# Mutating a minibinder against a Streptomyces amidase

The target is N-acetylmuramoyl-L-alanine amidase from Streptomyces.

Target sequence: MSTRTGPQKYPGANRDHWYQTRFGGDRMEVNVVVLHTTEGRSLPDYQGGAVAPNLTAVPDLAARKLKWYQHFDIDISSRALANLRGGVETNTLNVCQVELVGTCAPETHTKWKTGDKSHVYWPKAPEWALREVASFLAWAHLHHDVPLRGPALWPAYPKSYGNGGGQRMSFSRWNSFRGVCGHMHVPENLHGDPGAIDFDTLIGYAKSAAQD

Starting binder: KQELIEKIAEELAEFIDKNEPKIKVEYFTKSTLKQSFLAYLYENGLPVLFLFFTDEEEQEILKLAKEKVKEIREKR

Co-folded model of the target and the binder:
């Protein structure tokens, strides 16, 4: 039976879009963080919360910060992964889900850049954005025992979509996995976010932040 | 250009239904539909078409594709 250990609210996160009341999840003990990109430029409405993650990070490019929104307690399962009946558990048991507002797709980045639409392209995210994500990962490590490691392969979107990119975990590996991965690594899911983010740098920043 | 939008939306809907047959239509968000659209274009050798459409035209393609997935499944 799961126990909810550690702080349940990320310090400074805005809770004005709290979906847990309506979409109560299962109690769990987090030891995995799954990173997503929203593929939009603003806070999604998540269909009233029906597909919401635990947290959403919204870039403020002028301030060079992320505005964090929290929708569920850390140890309450959220709704951002496909969780097929008769398959493996993907949303429940141990996963904290984080949506990063922006795009992982080079084609979307090109289109938004051409259209002069400010955004974060996460594979080339600025250092301040990666450090903000790293601070969350360090916090999850210190307070919820999330290991600061993850898969080796982070193919670029669209190669990361589907099952052909070589990065998606087997059921066996997923069931034993602890650490940080992308939506693109989760079995029975087809989405290819967060693409070719600089995962080694991100984890390096998180390890440094956890030492402080 | 509207005829092309509708043709692409039909093909995209078939692509989505083939690849995500068990995902309920109400769970298809703008984000998930956009990822499917880019993957569809890539798989069909058409990635240049993504840049051809305005954001508004893209959103229309995604909306129509979602509606057409619903229609495909209702005929089943």
């Amino acid at each position: 039976m799961s126990t909810r250990t550690g702080p349940q609210k990320y310090p400074g996160a805005n809770r004005d879009h709290w979906y847990q009341t309506r979409f109560g999840g299962d109690r769990m003990e987090v030891n995995v963080v799954v990173l997503h990109t929203t593929e939009g430029r603003s806070l999604p409405d998540y269909q009233g919360g029906a597909v919401a993650p635990n947290l959403t990070a919204v870039p403020d490019l002028a301030a060079r910060k992320l505005k964090w929104y929290q929708h569920f307690d850390i140890d309450i399962s959220s709704r951002a992964l496909a969780n097929l009946r008769g398959g493996v558990e993907t949303n429940t048991l141990n996963v904290c889900q984080v949506e990063l507002v922006g795009t992982c797709a080079p084609e979307t980045h090109t289109k938004w850049k051409t259209g002069d639409k400010s955004h974060v392209y996460w594979p080339k995210a600025p250092e301040w954005a990666l450090r903000e994500v790293a601070s969350f990962l360090a916090w999850a490590h210190l307070h919820h025992d999330v290991p600061l490691r993850g898969p080796a392969l982070w193919p670029a979107y669209p190669k990361s979509y589907g099952n052909g990119g070589g990065q998606r975990m087997s059921f066996s590996r997923w069931n034993s996995f602890r650490g940080v991965c992308g939506h693109m690594h989760v079995p029975e899911n087809l989405h290819g976010d967060p693409g070719a983010i600089d995962f080694d740098t991100l984890i390096g920043y998180a390890k440094s932040a956890a030492q402080d | 250009k509207q005829e092309l939008i509708e043709k692409i939306a039909e093909e995209l809907a078939e692509f989505i239904d083939k690849n995500e047959p068990k995902i309920k239509v109400e769970y298809f968000t703008k984000s998930t539909l956009k990822q499917s659209f880019l993957a569809y274009l890539y798989e069909n050798g058409l990635p240049v078409l993504f840049l051809f459409f305005t954001d508004e035209e893209e959103q229309e393609i995604l909306k129509l594709a979602k509606e057409k997935v619903k229609e495909i499944r209702e005929k089943r």

All structures and binding effects described here are computed, not measured.

## Trial 1

Problem: How does the starting binder, our first incumbent, respond to Phe50Trp in helix 3 and Glu58Ile in helix 4?

Solution: The pair is expected to hurt. Phe50 rests against the target's Glu107, Thr108 and Lys111, and Glu58 forms a salt bridge with that lysine. The variant has no reliable pose, so added bulk and lost charge are both possible causes.

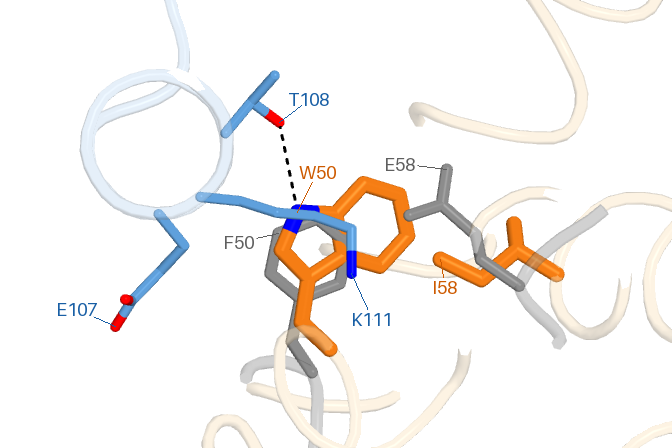
Phe50Trp and Glu58Ile beside target Glu107, Thr108 and Lys111, with old side chains gray, new ones orange and target residues blue. Dashes in these pictures mark polar contacts in a single prediction; the text goes by what most predictions agree on, which may be fewer bonds.

## Trial 2

Problem: What does Phe53Leu do in the loop after the binder's helix 3?

Solution: It is predicted to boost binding and joins the incumbent. Either residue makes a backbone hydrogen bond to target Lys111, so the benefit may be indirect: binder Glu20 gains a hydrogen bond to target Tyr161, while binder Pro47 and Leu51 settle against target Glu107 and Thr110, respectively.

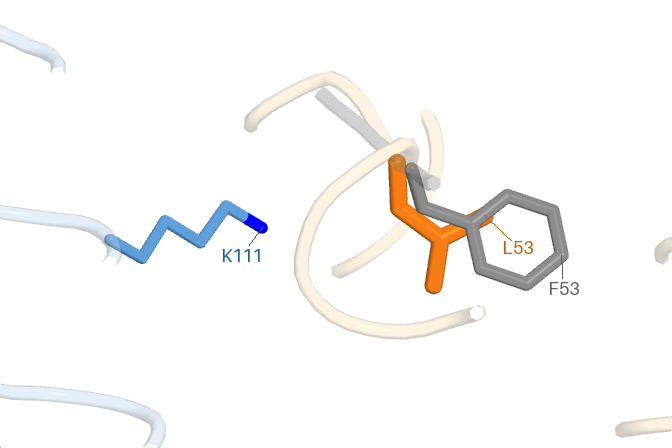
Phe53Leu beside target Lys111.

## Trial 3

Problem: What happens with Glu58Ala alone in the binder's helix 4?

Solution: This mutation is computed to be strongly unfavorable. Alanine cannot replace glutamate's salt bridge to target Lys111, and no trustworthy pose emerges. The charge pair probably anchors this end of the binder, and its loss could also explain trial 1.

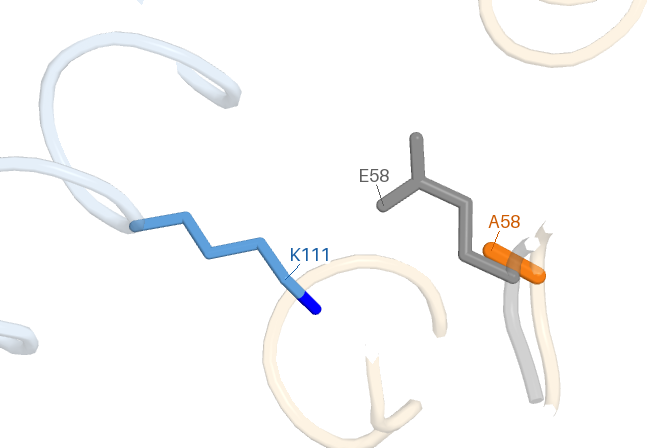
Glu58Ala beside target Lys111.

## Trial 4

Problem: How does the binder fare with Lys30Tyr in helix 2 and the reversion Leu53Phe?

Solution: Together they are expected to help, and both are kept. Lys30 has no steady target contact, whereas tyrosine grazes target Glu39. Position 53 retains its backbone bond, and binder Ile23 gains contact with target Leu84, though some contacts elsewhere fade. The new incumbent differs from the start only by Lys30Tyr, which earns the credit over that design, although so light a touch hardly explains it.

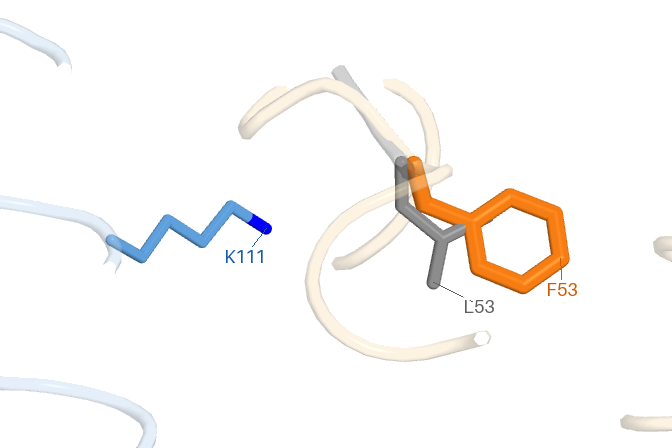
Leu53Phe beside target Lys111.

## Trial 5

Problem: What comes of Glu20Phe, in the loop after the binder's helix 1, with Phe50Ile?

Solution: The pair is predicted to boost binding greatly, giving a new incumbent. Phe20 gives up glutamate's hydrogen bond to target Tyr161 but lies against Tyr161, Leu190 and His191, a patch suited to an aromatic ring. Binder Asn19 now supplies a hydrogen bond to Tyr161. The smaller Ile50 keeps contact with target Glu107 and the backbone bond to Lys111, but no longer leans on Thr108 or Lys111. Phe20 is the plausible driver, though neither mutation is tested alone.

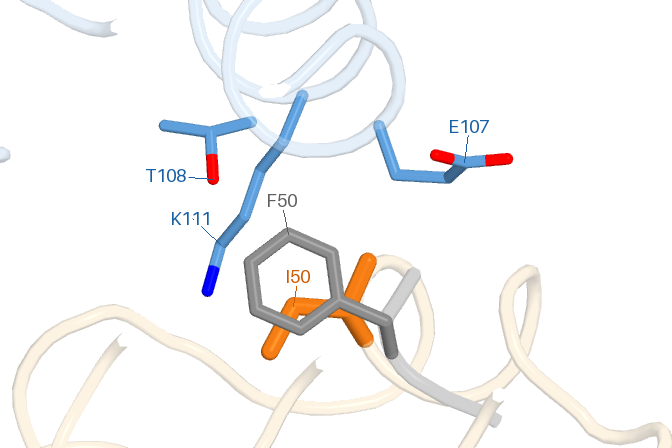
Phe50Ile beside target Glu107, Thr108 and Lys111.

## Trial 6

Problem: What is the effect of Tyr42Lys in the binder's helix 2?

Solution: It is predicted to diminish binding, so Tyr42 stays. Tyrosine touches target Pro158 and Glu107 and hydrogen-bonds to the latter. Lysine keeps only the proline contact, and binder Ala39 loses its backbone bond to target Tyr157. A rigid ring with a polar tip apparently fits better than a flexible positive chain, even beside a glutamate.

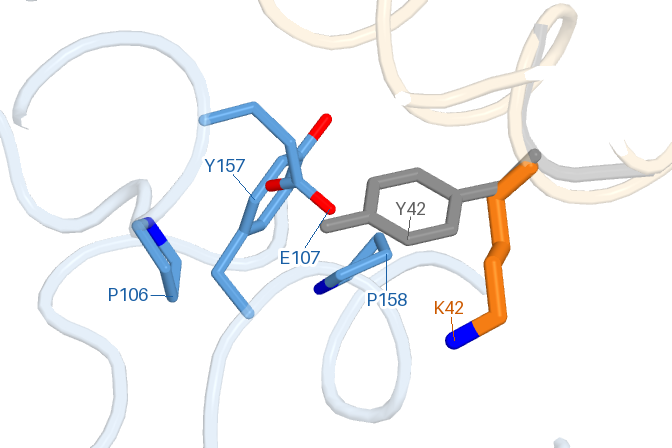
Tyr42Lys beside target Pro106, Glu107, Tyr157 and Pro158.

## Trial 7

Problem: How do Leu51Met in the binder's helix 3 and Glu58Lys compare with the incumbent?

Solution: They are expected to hurt badly and are dropped. Leu51 lies against target Thr110 and Lys111, while Glu58Lys replaces that lysine's salt-bridge partner with a like charge. The modelled pose is too uncertain to read. Given trial 3, losing Glu58 could suffice, leaving methionine's effect unknown.

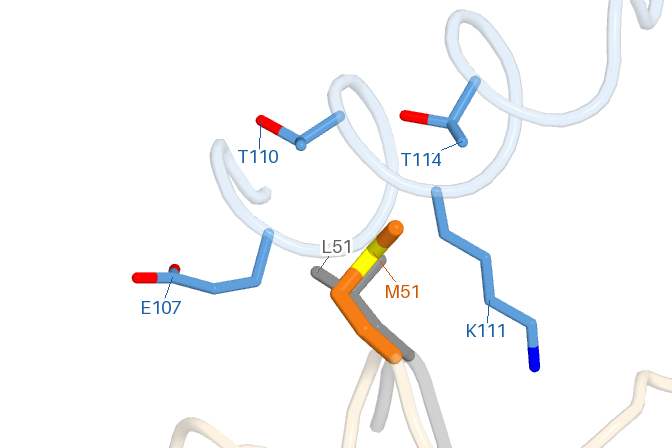
Leu51Met, with the variant laid onto the earlier design's pose, beside target Glu107, Thr110, Lys111 and Thr114.

## Trial 8

Problem: What follows from Gln35Asn, which shortens a side chain in the binder's helix 2?

Solution: The change is computed to be highly unfavorable, and Gln35 remains. Glutamine nestles among target Tyr157, Tyr161, His191 and Asp193, hydrogen-bonding to the backbone of Gly192 and to both backbone and side chain of Asp193. Asparagine keeps the other contacts but loses Asp193 entirely. The same amide, one carbon shorter, seemingly cannot reach far enough.

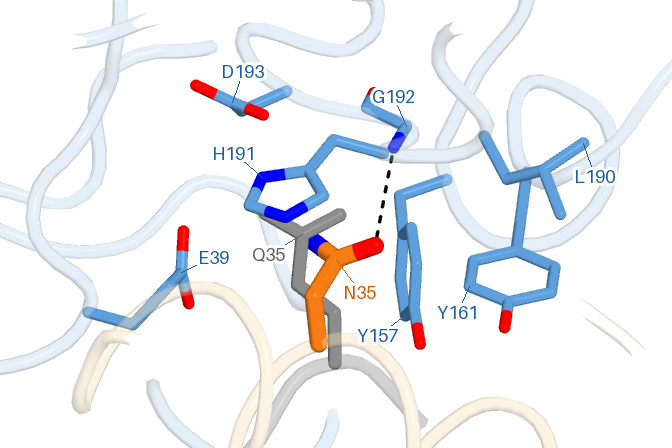
Gln35Asn beside target Glu39, Tyr157, Tyr161 and Leu190 through Asp193.

## Trial 9

Problem: What about Thr32Phe in the binder's helix 2 with Pro47His in helix 3?

Solution: A large loss of binding is predicted, and the incumbent stands. Phe32 touches target His191 but lacks threonine's hydrogen bond to it, and His47 loses proline's contact with target Glu107. Binder Phe20 also parts from His191, and Asn19 from target Tyr161 and Leu190. The new ring may disturb that patch, but either mutation could be responsible.

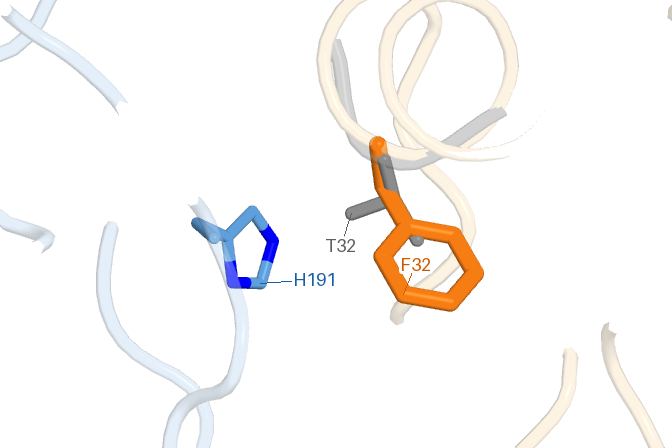
Thr32Phe beside target His191.

## Trial 10

Problem: How does the binder take Lys22Trp, in the loop after helix 1, with Pro47Asn?

Solution: The pair is computed to be roughly neutral and is not kept. Tryptophan retains lysine's contact with target Leu84 and adds Glu188, while Asn47 loses touch with target Glu107. Either both changes matter little or they cancel. This hints that Thr32Phe was the costlier part of trial 9.

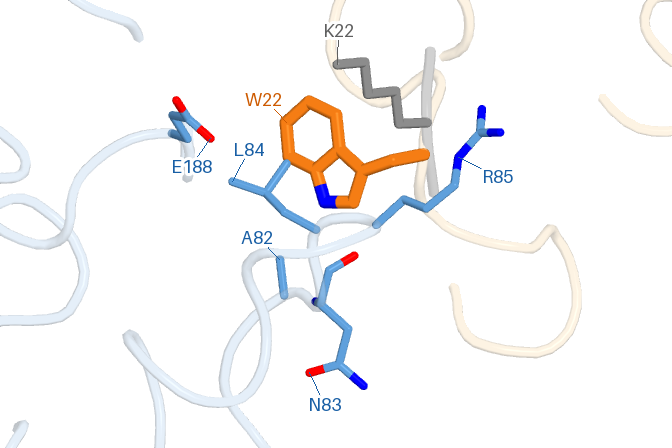
Lys22Trp beside target Ala82 through Arg85 and Glu188.

## Trial 11

Problem: What results from Lys34Phe in the binder's helix 2 and Asp55Trp in helix 4?

Solution: This combination is expected to hurt severely and is discarded. In the incumbent, Lys34 lies against target Glu39, and Asp55 forms salt bridges with target Lys111 and Lys117. The variant cannot be placed dependably. Aromatic rings probably suit these charged surroundings poorly, though the blame cannot be divided.

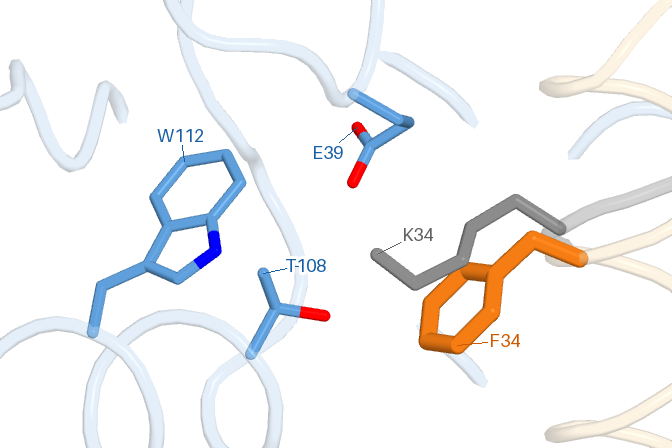
Lys34Phe beside target Glu39, Thr108 and Trp112.

## Trial 12

Problem: What does Tyr27Trp do in the loop before the binder's helix 2?

Solution: Binding is predicted to stay about the same, so Tyr27 remains. Tyrosine sits against target Val51, whereas tryptophan only brushes Val51, Arg79 and Leu81. The larger ring appears to find no snug pocket.

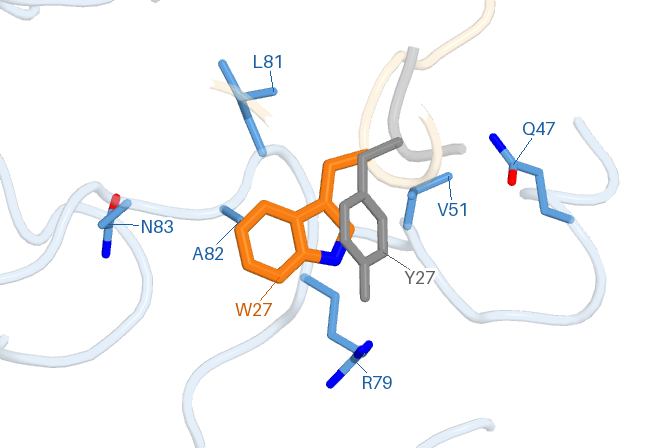
Tyr27Trp beside target Gln47, Val51, Arg79 and Leu81 through Asn83.

## Trial 13

Problem: How does Lys34Arg in the binder's helix 2 compare with the incumbent?

Solution: It is computed to be favorable and is carried forward. Arginine keeps the contact with target Glu39 and also reaches Thr108, forming a hydrogen bond. Binder Ser31, Thr32 and Leu38 gain packing as well. The longer reach and extra hydrogen-bond donors apparently outweigh the like charge of nearby target Lys111 and the loss of binder Asp55's two lysine salt bridges.

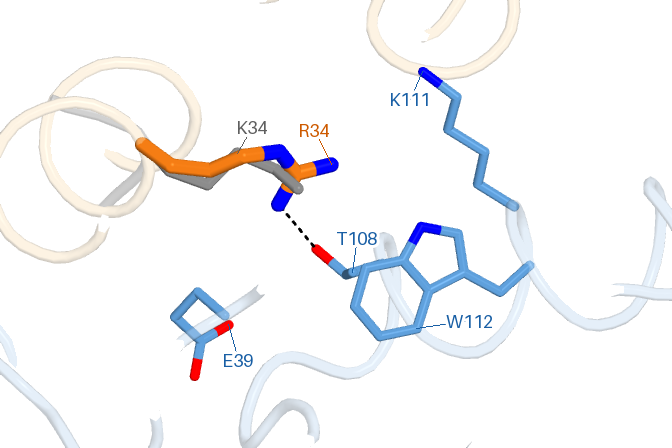
Lys34Arg beside target Glu39, Thr108, Lys111 and Trp112.

## Trial 14

Problem: What happens with Phe20Ile and, in the binder's helix 4, Lys66His?

Solution: The two are predicted to diminish binding, and neither is adopted. Isoleucine merely skims target Tyr161 and Leu190 and misses His191, all of which phenylalanine covers. Either residue at position 66 scarcely meets target Gln47. The lost ring is therefore the likelier cause, suggesting that hydrophobicity alone is insufficient.

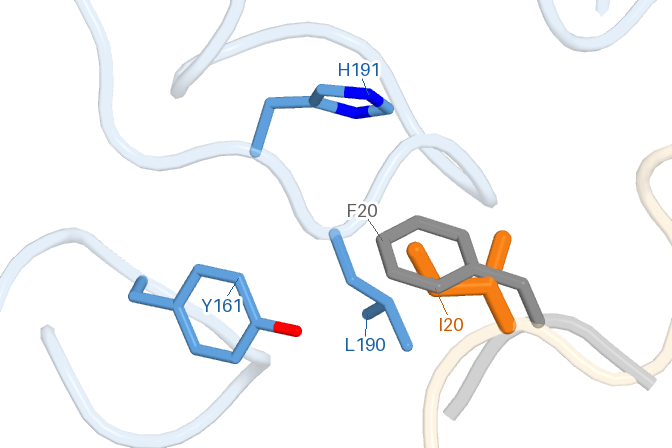
Phe20Ile beside target Tyr161, Leu190 and His191.

## Trial 15

Problem: What comes of Phe28Asn and Thr29Val, just before the binder's helix 2?

Solution: They are computed to be very unfavorable, leaving the incumbent unchanged. Phe28 makes a backbone hydrogen bond to target Gln47, and Thr29 touches target Val51. The variant yields no credible pose, so contacts cannot explain the result. Losing the ring or the hydroxyl may unsettle the binder's own loop.

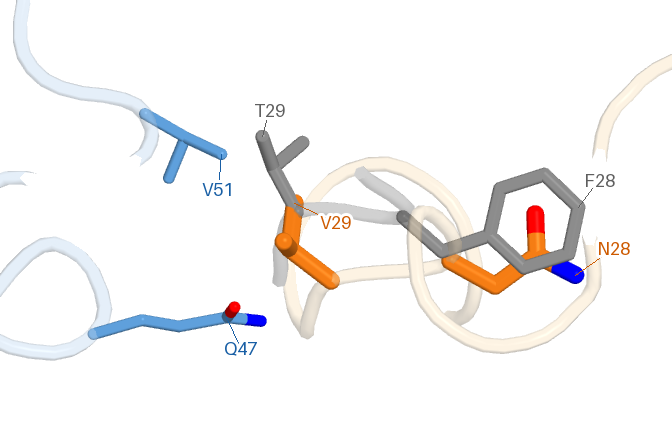
Thr29Val and Phe28Asn beside target Gln47 and Val51.

## What this target wants

The best design comes from trial 13 and carries Glu20Phe, Lys30Tyr, Lys34Arg and Phe50Ile. It is predicted to bind far better than the start, with a confidently modelled interface.

Final binder: KQELIEKIAEELAEFIDKNFPKIKVEYFTYSTLRQSFLAYLYENGLPVLILFFTDEEEQEILKLAKEKVKEIREKR

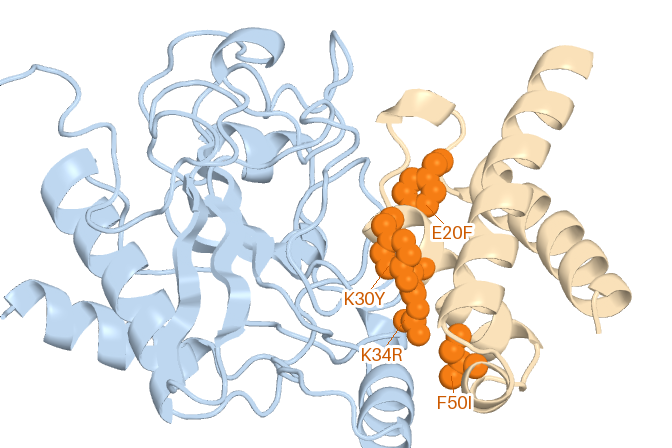
The final complex, with the target pale blue, the binder pale orange and side chains that differ from the start as orange spheres.

The predictions favor a glutamine at binder position 35, long enough to reach target Asp193, and an acidic residue at 58 facing target Lys111. They also favor an aromatic ring at 20 over the target's Tyr161, Leu190 and His191.

Along helix 2, the preferred residues are tyrosine at 30, arginine at 34 to reach target Thr108, tyrosine at 42 between target Glu107 and Pro158, and probably a small hydrogen-bonding residue at 32 for target His191. Isoleucine is accommodated at 50, and phenylalanine or leucine at 53, where the contact runs through the backbone.

The predictions argue against shortening Gln35, removing or reversing Glu58's charge, and putting lysine at 42. Paired mutations also caution against aromatic rings at 32, 34 and 55 and against replacing Phe28 and Thr29 together. Tryptophan at 22 or 27 brings no evident gain: a larger side chain seems useful only where the target offers a matching surface or hydrogen-bond partner.